# Shaping a helical minibinder against a DUF4878 protein

The DUF4878 domain-containing protein from Planctomycetia offers a binder a surface in three parts: a loop with exposed nonpolar side chains, a helix rich in glutamate and aspartate, and neighbouring strands that display a methionine and a tyrosine. A 90-residue helical minibinder lies across all three.

Target sequence: MMRITVLCLLTAFLFGCGDKKSELPDMGGDDGRAVAELVEEMSDATSNTKKLNKLFANGSKPPELSKLKGCMFYIVGKPTVSGTSAEAKVKIDKGAQSSEKDWTFEKVGDKWKIKTAPL

Starting binder: QSRAEREAINFAREITVLAKTAPKEEIYARMREFLRELKENYSASEFREIALLTLDYLERLAEAAGLDAKSIAERLALYFASQAREPESQ

Co-folded model of the target and the binder:
Amino acid sequence: MMRITVLCLLTAFLFGCGDKKSELPDMGGDDGRAVAELVEEMSDATSNTKKLNKLFANGSKPPELSKLKGCMFYIVGKPTVSGTSAEAKVKIDKGAQSSEKDWTFEKVGDKWKIKTAPL
Amino acid sequence: QSRAEREAINFAREITVLAKTAPKEEIYARMREFLRELKENYSASEFREIALLTLDYLERLAEAAGLDAKSIAERLALYFASQAREPESQ
Repeated sequence: MMRITVLCLLTAFLFGCGDKKSELPDMGGDDGRAVAELVEEMSDATSNTKKLNKLFANGSKPPELSKLKGCMFYIVGKPTVSGTSAEAKVKIDKGAQSSEKDWTFEKVGDKWKIKTAPL
Repeated sequence: QSRAEREAINFAREITVLAKTAPKEEIYARMREFLRELKENYSASEFREIALLTLDYLERLAEAAGLDAKSIAERLALYFASQAREPESQ
């Protein structure tokens, strides 16, 4: 009943297209985009130690996998980039719980890595 | 309708079906796959065009479903922006 009504409405909206033309949010060039991408890739690394370790700078310790289980990570706005250091706000969802934390990043050579990722 | 519109509509339909039964993690995994495929098959400017059309459709779908469409669209826009390459310099 409700699903059928929603489907009909969704079909009509698909033909109507959006009412606002906009650009994608600014991430601050290649550096900001790379930082944002690291945050988004954490969601894929929650069960894979090898993938997780690749996201973190040498000498930085990733969180334990047991603490990452069930988490999803989302960037909250534009990263703040200063030379080879950066910060970004990260939304952390785990089940029905949600929090925001500040993560820090460093650029090593021409690649960005996570320095600290508090949960 | 253009190729970009077809890509956006087909994906939006797929996500609409998936969102009825799948957890948030599976929806985002499919979105990551979609964006990866777009990066492989389209220029940076075409990617951005498809992404904006997709966001428009997904916001409309969320609104019709009684969801918090503004919040959903804002989050997805940041996600798509994190994947969007800068146009190539000459």

At the start, binder helix 4 rests A77, L78 and A81 against target P25 in the loop, and Y79 against target E40 in the acidic helix. Binder helix 2 sets Y28 on target M72 and Y74 in the strands and pairs R32 with target D44. All structures and binding effects here come from computation, and none is measured. Each mutant is built from the current lead, the best design so far, and compared with it.

## The loop, the strands and the edge of the acidic helix

The first mutant combines L55K and F80W, and predicted binding is much weaker. In the current lead, binder L55 and F80 only graze target L24; the mutant has no reliable placement on the target. A charge or a larger ring may fit poorly beside this leucine, or may disturb the binder's own packing.

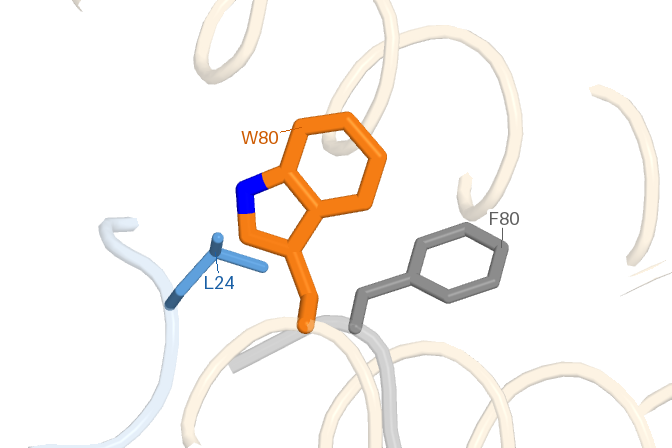
F80W near target L24, overlaid on the earlier pose, with the old side chain gray, the new one orange and the target blue. These views use one predicted model apiece and draw its polar contacts as dashes; the text follows the consensus of the predictions, so the two can differ.

With R13F and Y28E, predicted binding is essentially unchanged. Binder position 13, in helix 1, makes no lasting contact in either form. Binder E28 still lies against target M72 and Y74 and adds a hydrogen bond to Y74, so contact here does not require a ring. Binder R32 gains a salt bridge to target E40, while binder E25 leaves target M72. Neither change is kept.

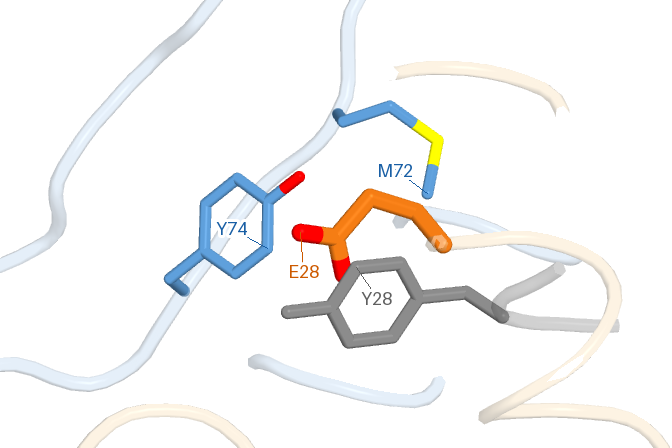
Y28E beside target M72 and Y74.

A65S and S71A also leave predicted binding about the same. These small residues, in binder helices 3 and 4, have no steady partner on the target before or after. Binder E25 again leaves target M72, at little apparent cost, and the starting design remains the current lead.

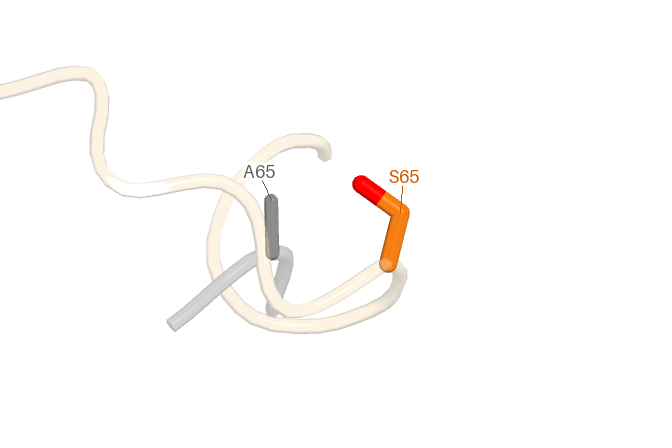
A65S, with the old binder overlaid on the new pose and no target residue near enough to draw.

The pair T16F and R32D makes predicted binding much weaker. Binder T16, in helix 1, has no steady target contact, but R32 packs against target D44 and forms a salt bridge with it. Aspartate would put like charges together, a plausible reason why no dependable pose emerges, although T16F may contribute.

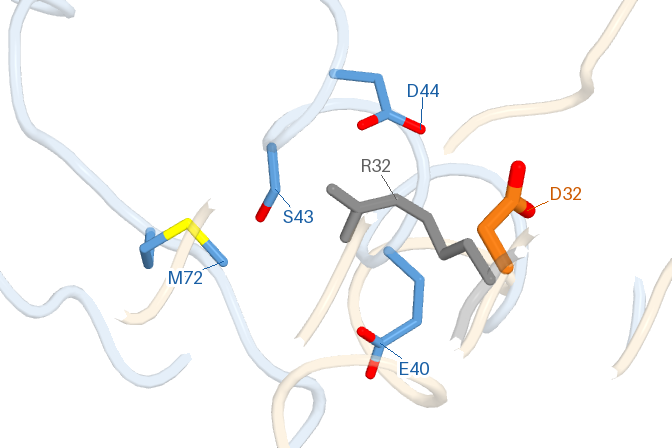
R32D overlaid on the earlier pose, with target E40, S43, D44 and M72.

For L55A with L78M, predicted binding is again much weaker. Binder L78 originally nestles against target P25, V76 and G77, and binder L55 brushes target L24. The mutant cannot be placed with confidence. Both changes reshape nonpolar side chains near the loop, but their effects cannot be separated here.

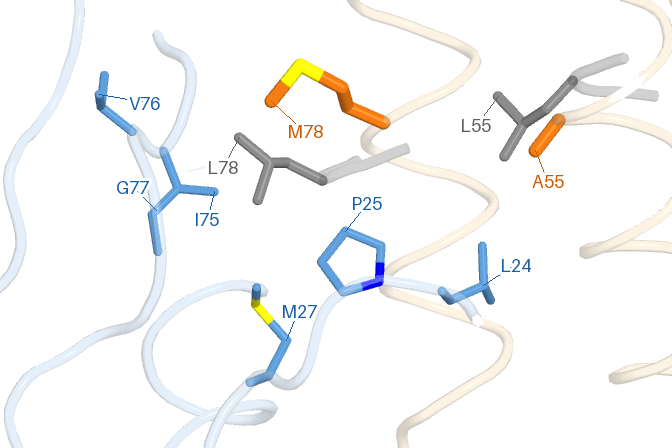
L78M and L55A overlaid on the earlier pose, with target L24, P25, M27 and I75 to G77.

## The acidic helix and its flanks

When R60L is combined with Q83R, predicted binding is stronger. Binder Q83, in helix 4, hardly reaches target E37, whereas R83 packs against it and forms salt bridges with target E40 and E41. A long, positive side chain suits this acidic cluster and probably explains the gain, though it is not tested alone. Meanwhile the pose shifts, binder position 60 loses contact with target F13, and binder K24 loses its salt bridge to target D93. This mutant becomes the current lead.

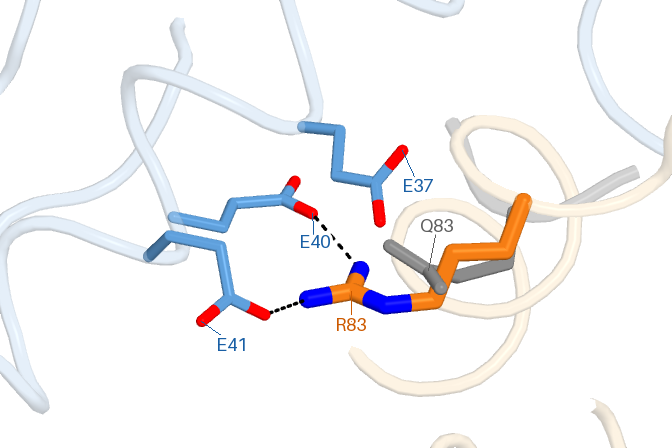
Q83R among target E37, E40 and E41.

Adding A51V and A77M gives much weaker predicted binding. Binder A51, in helix 3, sits against target L24, and binder A77 against target P25. With both enlarged, no convincing complex is found, which suggests too little room at one or both sites.

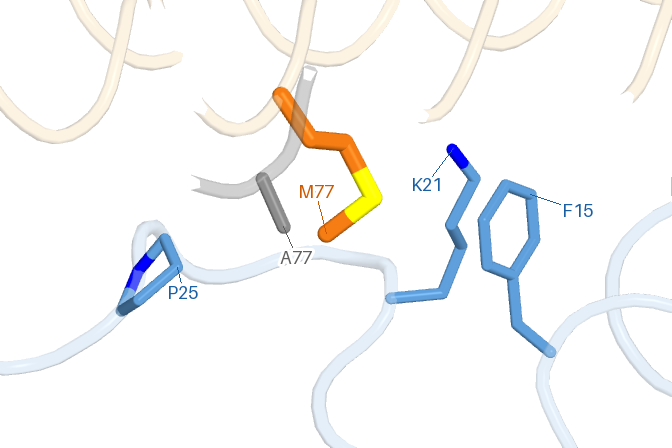
A77M with target F15, K21 and P25.

With Y28Q and L78M, predicted binding is weaker. Binder position 28 trades target Y74 for M72, while binder M78 keeps target P25 and also reaches M27. The pose shifts, however, and salt bridges from binder R36, K39 and R83 to target D44, E37 and E41, respectively, are lost. The extra loop contact seems a poor exchange for these charge pairs.

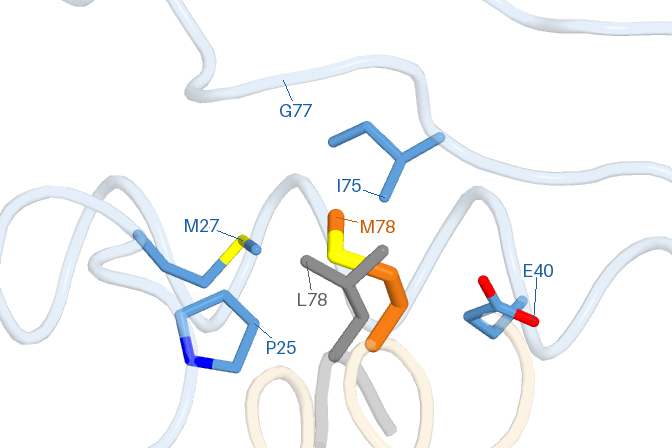
L78M with target P25, M27, E40, I75 and G77.

The mutant carrying R75H and A84Y also shows weaker predicted binding. Binder H75 lies against target Y74, as the arginine does. Just beyond helix 4, binder A84 lightly touches target L24 and R33, whereas Y84 packs against L24. A close approach of like charges, binder R48 and target R33, disappears. These contacts do not explain the decline.

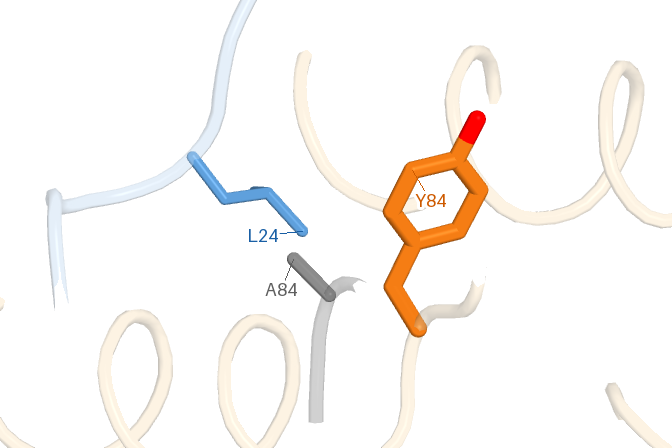
A84Y beside target L24.

## The rim and the loop

L60E together with A64L makes predicted binding stronger. In binder helix 3, E60 only skims target R3, where L60 has no steady contact, and position 64 has no lasting partner in either form. The pose shifts, so the benefit may be indirect; the contacts offer no clear cause. Both changes join Q83R in the current lead.

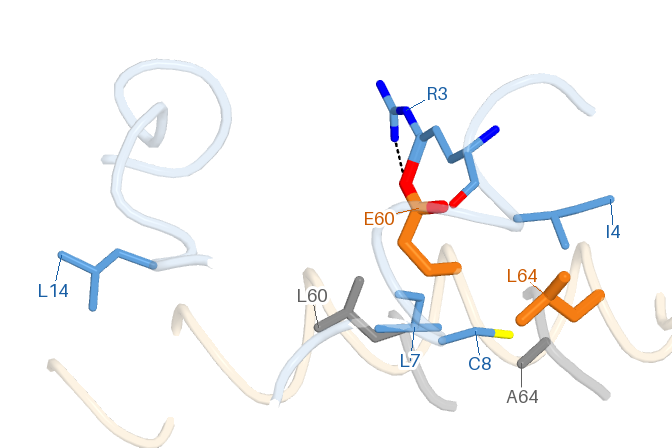
L60E and A64L with target R3, I4, L7, C8 and L14.

After L78F and Y79I, predicted binding is much weaker. Binder F78 reaches target M27 as well as P25, but I79 retains little of the tyrosine's contact with target E40. In the shifted pose, E40 also loses its hydrogen bond from binder S82 and its salt bridge from binder R83. New packing of binder Y28 on target M72 and binder S82 on target E37 apparently cannot make up for the loosened hold on E40.

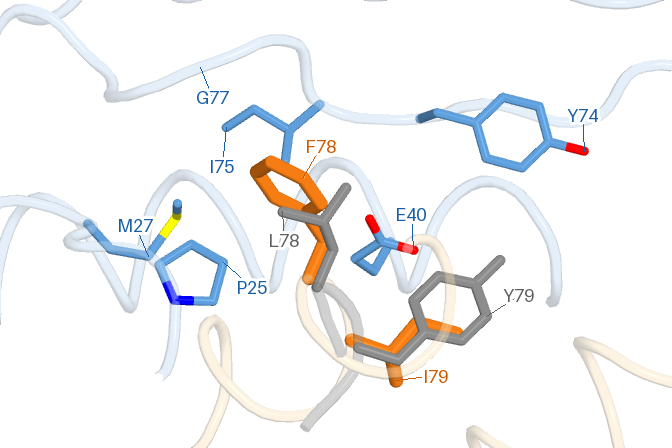
L78F and Y79I with target P25, M27, E40 and Y74.

A81S and A84V yield weaker predicted binding. Binder position 81 keeps target P25 but exchanges M27 for L24. Binder V84 packs against target L24 and R33, without the backbone hydrogen bond that A84 now makes to R33. As the pose moves, binder L55 and D56 engage target S22, and binder A51 leaves target L24. A polar serine may suit this nonpolar patch less well, and the lost hydrogen bond may also matter.

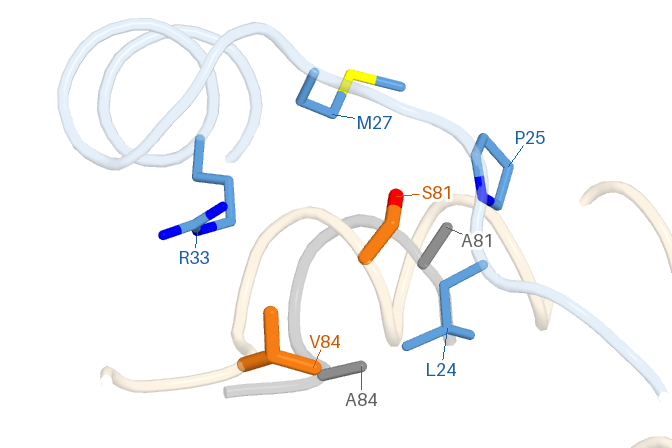
A81S and A84V with target L24, P25, M27 and R33.

## The binder's tail and the surrounding contacts

For E59Q with E86P, predicted binding is weaker. Binder position 59, in helix 3, loses only a glancing contact with target R3. In the tail, binder E86 packs against target R33 and forms a salt bridge, whereas the uncharged proline merely brushes target D30 and R33. That loss is the likelier cause, although binder E25 and A51 also lose their packing while binder L55 and D56 gain contact with target S22.

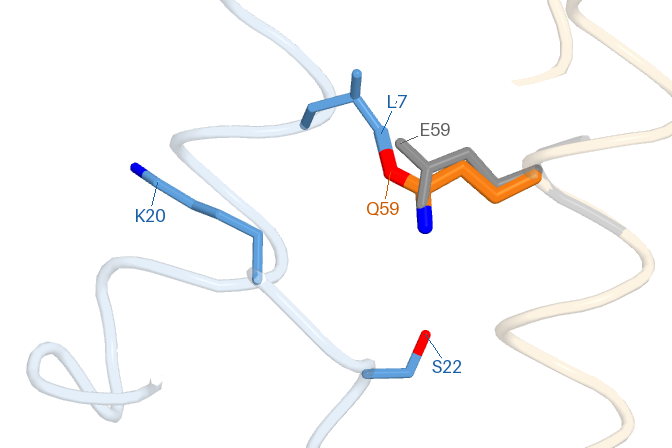
E59Q, with the old binder overlaid on the new pose, near target L7, K20 and S22.

With L52N and R75Q, predicted binding becomes stronger. Binder L52, in helix 3, lies along target K21 to L24, but N52 only grazes S22. Binder Q75 preserves the contact with target Y74 without a positive charge. The pose shifts, and binder A51 and A77 release the loop. Less contact here may let the binder settle better elsewhere, but neither change can be credited alone. Both enter the current lead.

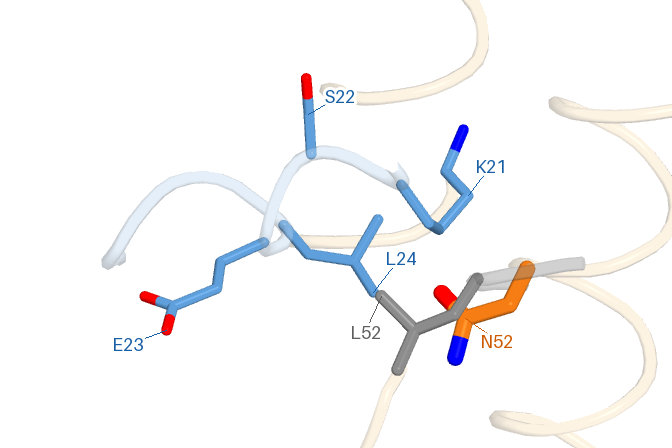
L52N alongside target K21, S22, E23 and L24.

K39R and Y57F make predicted binding much weaker. Binder position 39, in helix 2, forms a salt bridge with target E37 as either lysine or arginine, and position 57, in helix 3, has no steady target contact with either ring. The contacts leave this large effect unexplained.

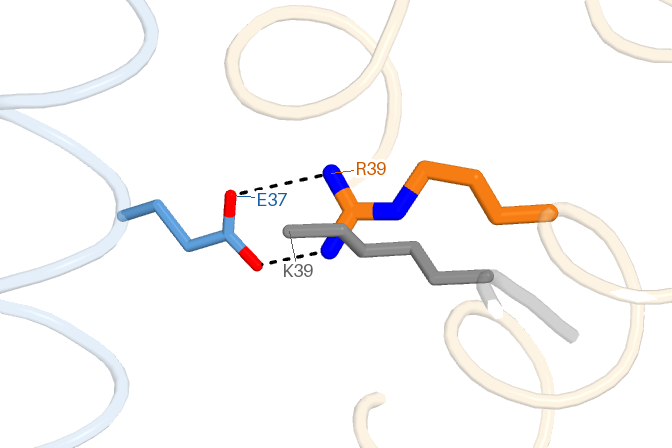
K39R beside target E37.

When E86P is paired with S89A, predicted binding is much weaker. In the current lead, binder E86 makes a backbone hydrogen bond to target D30 in addition to its packing and salt bridge with target R33, while binder S89 has no steady partner. The mutant finds no reliable pose. Proline lacks both a charge and a backbone NH, which could explain why both mutants containing E86P fare poorly, though neither isolates it.

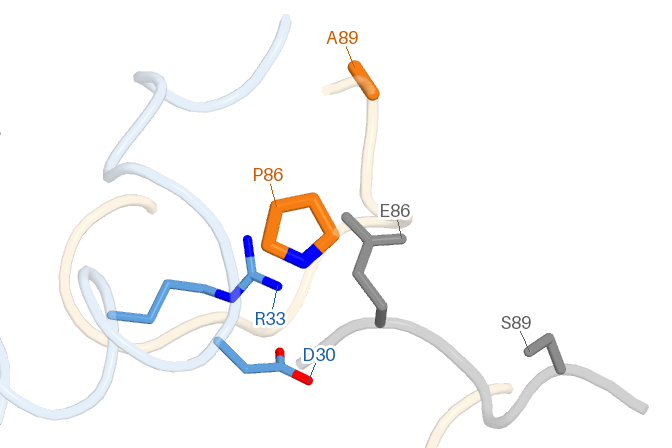
E86P and S89A overlaid on the earlier pose, with target D30 and R33.

## The whole interface

The best design carries L52N, R60E, A64L, R75Q and Q83R. Its predicted binding is much stronger than that of the starting design, and its interface is modelled with confidence.

Final binder: QSRAEREAINFAREITVLAKTAPKEEIYARMREFLRELKENYSASEFREIANLTLDYLEELAELAGLDAKSIAEQLALYFASRAREPESQ

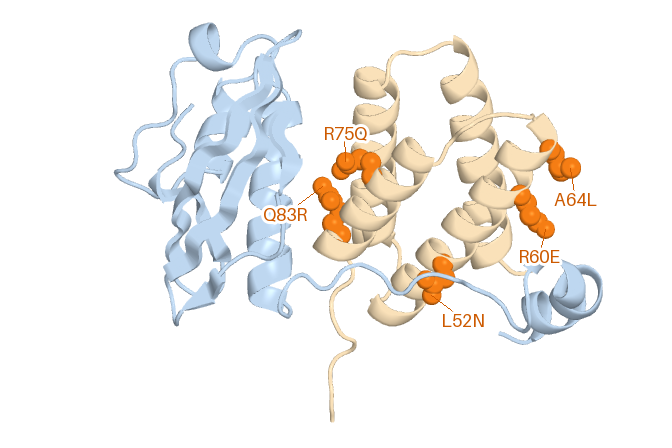
The final complex, with the target pale blue, the binder pale orange and side chains that differ from the start as orange spheres.

The predictions favor long, positive side chains facing the target's acidic helix: binder R32 and R36 at target D44, R36 also at E41, K39 at E37, and R83 among E37, E40 and E41. Binder Y79 and S82 add packing and a hydrogen bond at target E40. At target R33 the charge preference reverses, and binder E86 supplies the acidic partner.

On the target's loop, the favored design uses nonpolar binder residues L78, F80 and A81 to cover L24, P25 and M27. On the strands, binder E25 meets target M72, and binder Y28 and Q75 meet target Y74, with glutamate also appearing tolerable at position 28.

Because the changes come in pairs, the cautions are inferences. The predictions argue against a negative charge at binder position 32, proline at 86, larger side chains at 51, 77 or 84, and replacement of L55, L78 or Y79. Even the conservative pair K39R and Y57F is disfavored. Above all, they favor keeping the salt bridges and hydrogen bonds along the target's helix over adding contact with its loop.